Biochemist: The target is a DUF3617 family protein from Alphaproteobacteria: MRVKTVAFFALSTSLLSAGVFCGTASADDETVLMQLYGQRSWYMSCEIEQADGDRIASRERGRGAESFGRIAAQSVEFGLCDYSVAENGMLRVTLMLDDSTLDCPFTITEDGLCRAYFSGGSTGSFTLQPVSVTGSDTGS

The starting nanobody, numbered sequentially, is: EVQLVESGGGLVQAGGSLRLFCAASGFTLSSYITAWLRQAPGKRREWVALIKTDGKTYYADSVKDRFTISRDNAKNTVSLQMNSLKPEDTAIYFCARVDGHYFDLWGQGTQVTVSS

This is the structural model for those sequences.
Amino acid sequence: MRVKTVAFFALSTSLLSAGVFCGTASADDETVLMQLYGQRSWYMSCEIEQADGDRIASRERGRGAESFGRIAAQSVEFGLCDYSVAENGMLRVTLMLDDSTLDCPFTITEDGLCRAYFSGGSTGSFTLQPVSVTGSDTGS
Amino acid sequence: EVQLVESGGGLVQAGGSLRLFCAASGFTLSSYITAWLRQAPGKRREWVALIKTDGKTYYADSVKDRFTISRDNAKNTVSLQMNSLKPEDTAIYFCARVDGHYFDLWGQGTQVTVSS
């Protein structure tokens, strides 16, 4: 059977009402757009317009020594994300741009990951925008 | 020097309409993404409407079908037509330019107040 409710812990009787974590979705062919790892308190809120005109509003937050989150979306036409990190915290954001048409708003790592580290006390915003390049090299 | 200047804000009754204008100087608006954002007292700034260089438009759910963003390339302006206004629309409205993936130029903002 699938585990639909991945609670942080079974310590709270109310974890089911507020803490339904989307991470119970099947991981095989996921439409995960963004992976989040952070320390202490952090917050990420994205409003995403998909190519079919559907809009997704996703909010993730974490606290404690470390925590994970993810935001799912597909066929992104445009997105706007706002983040906040507590003074003693950290947030690492990784965009999953495999077959995506999105341009990376961060730094591309050596193995092709679109990734940013936001230090404690940081707040800010970034957009998610398609690449409008027609001459991209995909050969070899 | 480059700047954005908003105008057209004011007091309006619920159900009414307002049209905001954003005039650019020192650069060509159609070469950039332009957005309207708003900030209500005690709340985070939120985006409202956006127009891309190709003219395609995007709206936040809270304003979809009530607000219309448009660009006049001859006048180098972007406007926001706001219909069926609600008290929740009360905010300072900002025009902003996106360069790359980030907002790099902001206007001073114009106050919109919707009375019930």
């Amino acid at each position: 059977m699938r585990v639909k409710t991945v609670a942080f812990f079974a310590l709270s009787t109310s974890l089911l009402s507020a803490g339904v974590f989307c991470g119970t979705a099947s991981a095989d062919d996921e439409t995960v757009l963004m992976q989040l790892y952070g320390q202490r308190s952090w917050y990420m809120s994205c409003e995403i317009e998909q190519a079919d005109g559907d809009r997704i509003a996703s909010r993730e937050r974490g606290r404690g020594a470390e925590s994970f989150g993810r935001i799912a979306a597909q066929s992104v036409e445009f997105g706007l994300c706002d983040y906040s990190v507590a003074e003693n915290g950290m947030l690492r954001v990784t965009l999953m741009l495999d077959d995506s048409t999105l341009d990376c708003p961060f730094t591309i790592t050596e193995d092709g990951l679109c990734r940013a580290y936001f230090s404690g006390g940081s707040t800010g915003s970034f957009t998610l925008q398609p690449v409008s390049v027609t001459g991209s090299d995909t050969g070899s | 020097e480059v700047q954005l200047v908003e105008s057209g804000g004011g007091l309006v009754q619920a159900g009414g309409s307002l049209r905001l204008f954003c005039a650019a100087s020192g650069f060509t608006l159609s070469s950039y993404i332009t957005a309207w954002l708003r900030q209500a007292p005690g709340k985070r700034r939120e985006w409202v409407a956006l127009i891309k260089t190709d003219g395609k438009t995007y709206y936040a759910d809270s304003v979809k079908d009530r607000f219309t963003i448009s660009r006049d390339n001859a006048k180098n302006t972007v406007s926001l037509q706001m219909n069926s206004l609600k008290p929740e629309d009360t905010a300072i409205y900002f025009c902003a330019r996106v360069d790359g993936h980030y907002f790099d130029l902001w206007g001073q903002g114009t106050q919109v107040t919707v009375s019930s």

Structural biologist: Every structure and binding outcome here is a computed prediction, with nothing measured experimentally.

Biochemist: The binder's Lys56, in CDR2, forms a salt bridge with the target's Glu77. Does K56R weaken the predicted interaction?

Structural biologist: No, it tightens, and this mutant becomes the incumbent. Arginine keeps the bridge. Its broader charged group may pair more easily with the carboxylate, though the contacts show no difference.

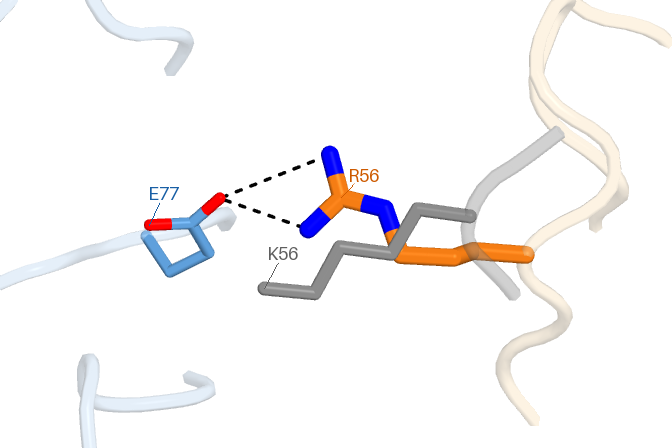
K56R beside the target's Glu77, with the old side chain gray, the new one orange and target residues blue. Throughout, dashed lines are the polar contacts of just the one model drawn; the text counts only contacts that most of the models share.

Biochemist: Phe103, in the binder's CDR3, rests against the target's Leu80 and Ser125. Is F103L predicted to improve on the incumbent?

Structural biologist: No, it's a step backward. The mutant can't be placed reliably on the target. Leucine may be too small to replace the ring here.

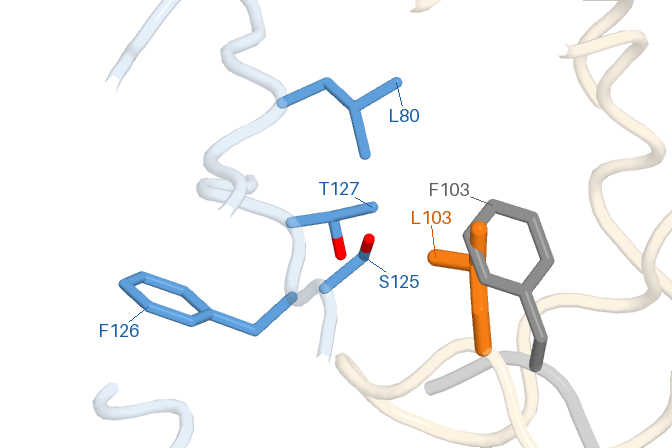
F103L with the target's Leu80, Ser125, Phe126 and Thr127.

Biochemist: In CDR2, Lys52 and Tyr58 both lean on the target's Phe78, and Tyr58 also packs against and hydrogen-bonds to its Glu49. Adding a mutation at Phe103, is K52V+Y58F+F103Y expected to bind worse?

Structural biologist: Yes, far worse, with no dependable binding geometry. Phenylalanine can't make the Glu49 hydrogen bond, but the three mutations can't be judged separately.

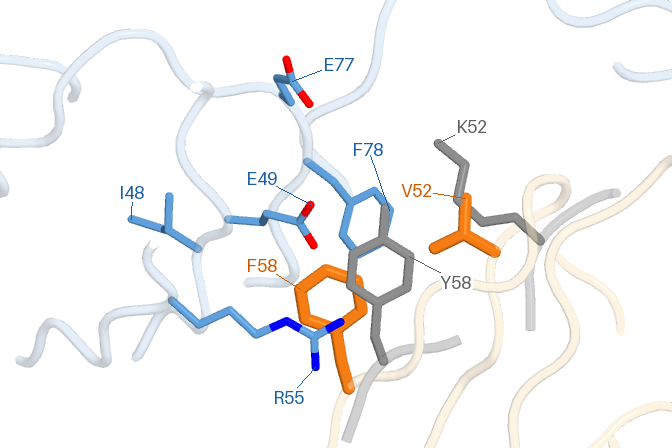
Y58F and K52V near the target's Glu49, Arg55 and Phe78.

Biochemist: Val98, in CDR3, only grazes the target's Thr127 and Gln129. I claim V98Q is a better predicted binder than the incumbent. Agree or disagree?

Structural biologist: Disagree; it's much worse, and its placement is uncertain. So light a contact hardly explains that. Perhaps valine helps shape the loop.

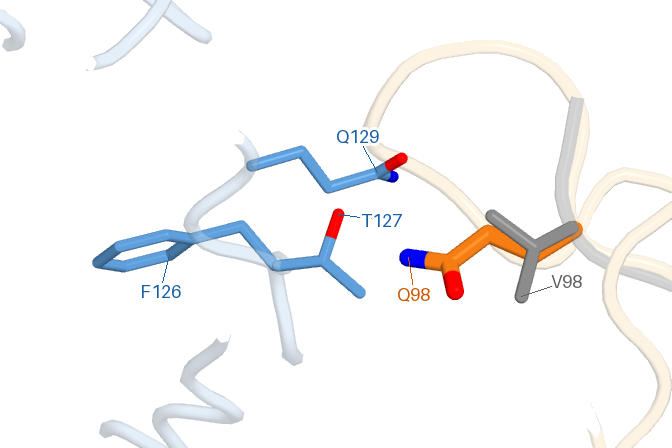
V98Q laid onto the earlier design's pose, by the target's Phe126, Thr127 and Gln129.

Biochemist: What's the verdict on F103Y alone, at the ring touching the target's Leu80 and Ser125?

Structural biologist: Very unfavourable, with much weaker predicted binding. No convincing complex emerges. The added hydroxyl may lack room or a partner beside Leu80.

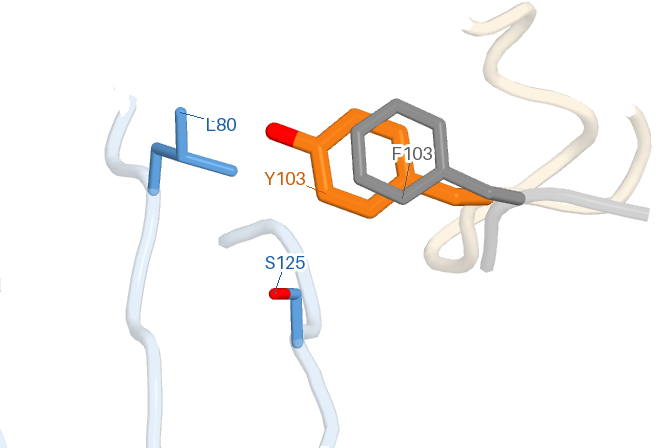
F103Y with the target's Leu80 and Ser125.

Biochemist: CDR2's Leu50 sits against the target's Phe78, as Tyr58 does, while Phe103 meets its Leu80. Does L50W+Y58V+F103Q weaken the modelled interaction?

Structural biologist: Yes, severely, leaving the binding mode unresolved. Crowding at 50 or losing either ring could be responsible.

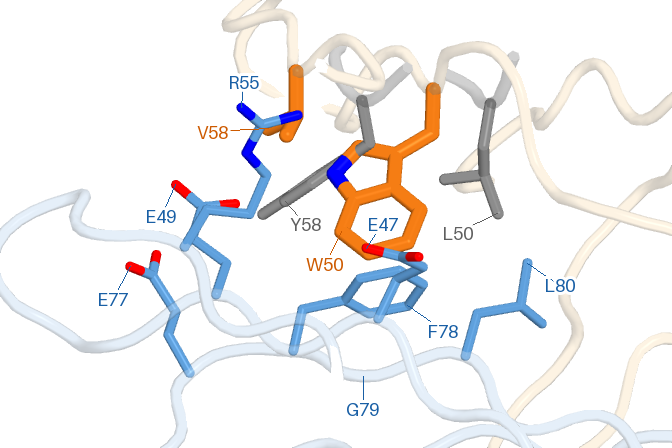
L50W and Y58V near the target's Glu49, Phe78 and Leu80.

Biochemist: Is V98A, trimming the valine that brushes the target's Thr127 and Gln129, a predicted improvement?

Structural biologist: No, a step backward, again without a trustworthy placement. With both alanine and glutamine losing, valine's compact, branched shape probably matters.

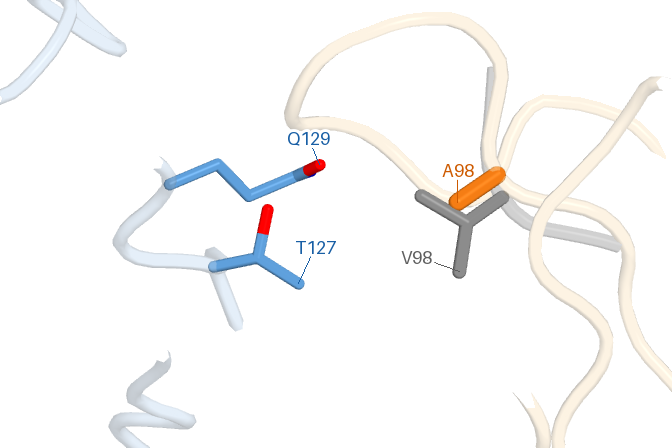
V98A with the target's Thr127 and Gln129.

Biochemist: L50M+Y58S+V98G changes two residues on the target's Phe78 and the valine near its Thr127. Is it expected to bind worse?

Structural biologist: Yes, far worse, and where it would sit is unclear. Serine removes a ring and glycine may loosen CDR3, but neither is isolated here.

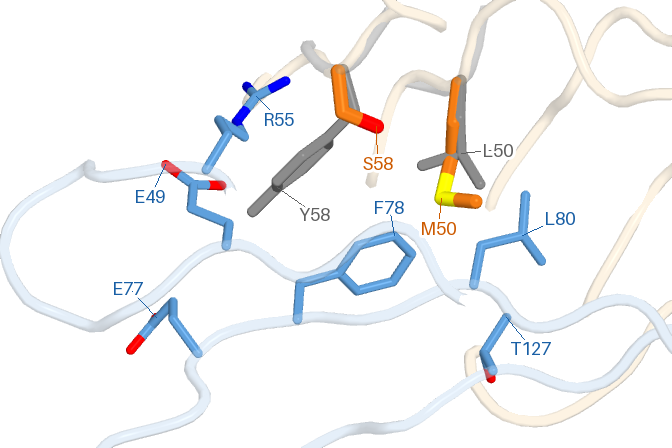
Y58S and L50M laid onto the earlier design's pose, near the target's Glu49, Phe78 and Leu80.

Biochemist: Tyr58 touches the target's Glu49 and Phe78. Suppose I claim Y58W beats the incumbent in predicted binding?

Structural biologist: I agree, it binds better and becomes the incumbent. Tryptophan loses the hydrogen bond but spreads across the target's Glu47, Ile48, Glu49, Arg55, Phe78 and Gly79. The binder's Ile33 now reaches Phe78 and its Lys52 pairs with Glu49, while Arg56 loses its bridge. The broader ring's coverage probably outweighs those losses.

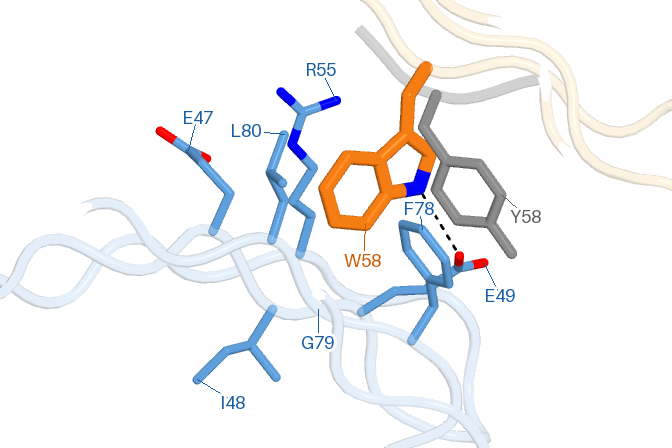
Y58W with the target's Glu47, Glu49, Arg55 and Phe78.

Biochemist: Phe103 still contacts the target's Leu80 and Ser125. What's the verdict on F103L in this background?

Structural biologist: Unfavourable, with weaker predicted binding. Leucine leaves Leu80 and scarcely reaches Ser125, and Trp58 slips off the target's Ile48 and Phe78. The binder's Trp47 gains a hydrogen bond to the target's Asp82, and Leu50 meets Leu80, but that apparently doesn't repay the lost packing.

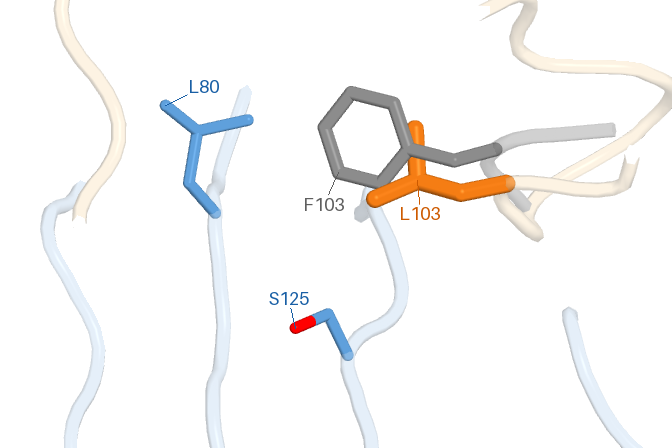
F103L with the target's Leu80 and Ser125.

Biochemist: CDR3's Arg97, Asp99 and Asp104 make no lasting contact with the target. Does R97S+D99N+D104N weaken the predicted interaction?

Structural biologist: Yes, greatly. The replacements make no lasting contact either, and Arg56 even regains its bridge to the target's Glu77. The contacts don't explain the loss; those charges may help organize the loop.

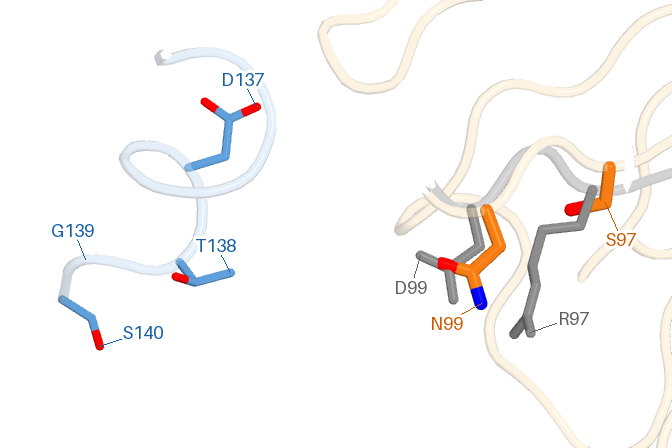
D99N and R97S with the target's Asp137, Thr138, Gly139 and Ser140.

Biochemist: Leu50 touches the target's Phe78, Trp58 covers the patch around it, and Asp104 has no steady partner there. Is L50A+W58R+D104N a predicted improvement?

Structural biologist: No, a long step backward, with no credible docking. Stripping the packing from Phe78 is a plausible cause, though D104N could contribute.

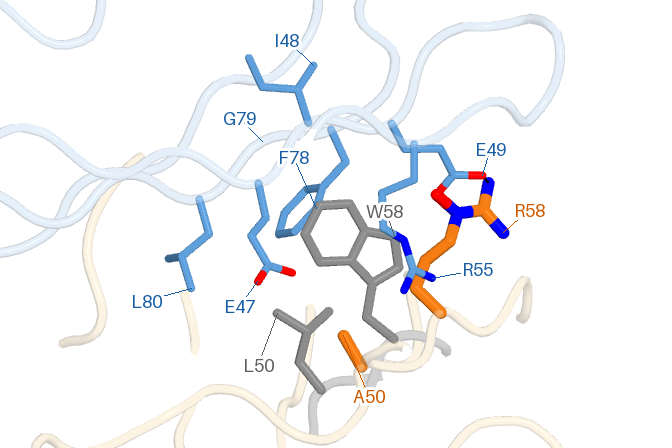
W58R and L50A near the target's Glu47, Glu49, Arg55 and Phe78.

Biochemist: CDR1's Ile33 touches the target's Phe78. CDR3's Tyr102 lies against the target's Phe126 and hydrogen-bonds to its Pro105 backbone, and Phe103 meets its Leu80 and Ser125. Is I33F+Y102F+F103L expected to bind worse?

Structural biologist: No, far better, and it's the new incumbent. Phe33 contacts the target's Gln129. Phe102 nestles among the target's Pro105, Phe106, Phe118 and Phe126, and Leu103 packs on Ser125 and pairs with it backbone to backbone. The binder's Trp47 engages Asp82 and Ser125, although Lys52 loses its bridge and Trp58 leaves Ile48.

Shedding the hydroxyl may let the ring at 102 settle into that nonpolar pocket, but no mutation can be credited alone. Leucine at 103 lost by itself, so it seems either to depend on its partners or to be carried by them.

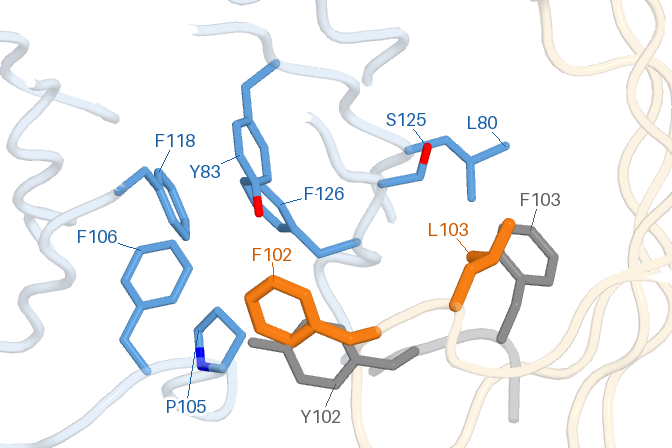
Y102F and F103L with the target's Pro105, Phe106, Phe118, Ser125 and Phe126.

Biochemist: Trp58 now covers the target's Glu47, Glu49, Arg55, Phe78 and Leu80. My claim is that W58S improves predicted binding. Agreed?

Structural biologist: No, it binds far worse. Serine hydrogen-bonds to Glu49, but the binder shifts: Phe33 moves onto Phe78, and Trp47 trades the target's Asp82 and Ser125 for Glu47 and Arg55. A small polar group apparently can't replace the broad ring.

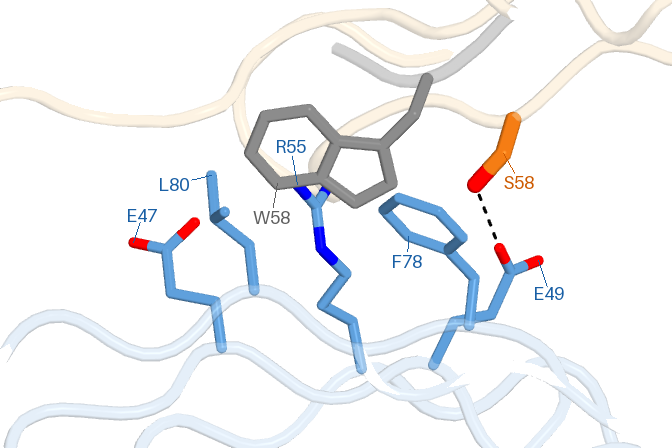
W58S with the target's Glu47, Glu49, Arg55, Phe78 and Leu80.

Biochemist: Phe33 touches the target's Gln129, Trp58 its Phe78 patch, and Val98 now rests on its Thr127. What's the verdict on F33I+W58Y+V98N?

Structural biologist: Strongly unfavourable for predicted binding, with no reliable arrangement. It undoes two adopted mutations and replaces a sensitive valine, so the blame can't be assigned.

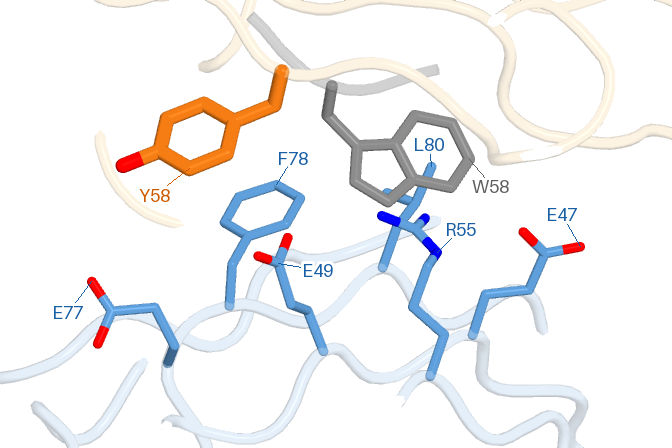
W58Y with the target's Glu47, Glu49, Arg55 and Phe78.

Biochemist: Does F33Y, at the ring against the target's Gln129, weaken the predicted interaction?

Structural biologist: No, it's essentially unaffected, and the incumbent stays. Tyrosine keeps that contact, and its hydroxyl seems to add nothing.

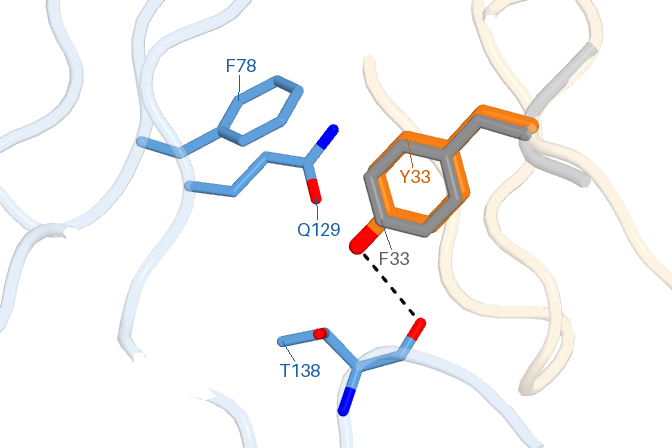
F33Y with the target's Phe78, Gln129 and Thr138.

Biochemist: Which design comes out best overall?

Structural biologist: The one carrying I33F+K56R+Y58W+Y102F+F103L, with a confidently modelled interface and far better predicted binding than the start. Its sequence is: EVQLVESGGGLVQAGGSLRLFCAASGFTLSSYFTAWLRQAPGKRREWVALIKTDGRTWYADSVKDRFTISRDNAKNTVSLQMNSLKPEDTAIYFCARVDGHFLDLWGQGTQVTVSS

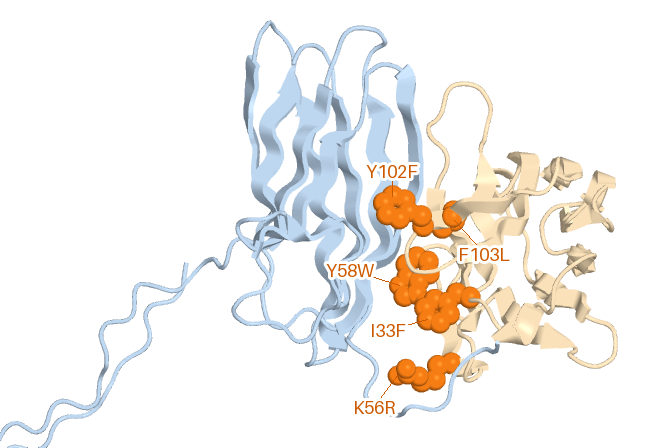
The final complex, with the target pale blue, the binder pale orange and side chains differing from the start as orange spheres.

Biochemist: So what does this target want from a binder?

Structural biologist: The predictions favor broad packing on its strands and a nonpolar ring beside its Pro105 loop. Binder position 58 does best with tryptophan, with Leu50 and Lys52 joining it on the target's Phe78. Phenylalanine at 102 fits the aromatic pocket, and either phenylalanine or tyrosine serves at 33. At 103, phenylalanine is preferred unless Phe33 and Phe102 accompany leucine. Arginine at 56 helped early, though its bridge doesn't persist.

The binder's His101, never varied, hydrogen-bonds to the target's Asp103 and Thr127, while framework Arg44, Trp47 and Asp61 engage the target's Tyr43, Asp82 and Arg55, respectively. The predictions argue against serine at 58, tyrosine at 103, replacing Val98, and neutralizing CDR3's Arg97, Asp99 and Asp104 together, however idle they look at the interface.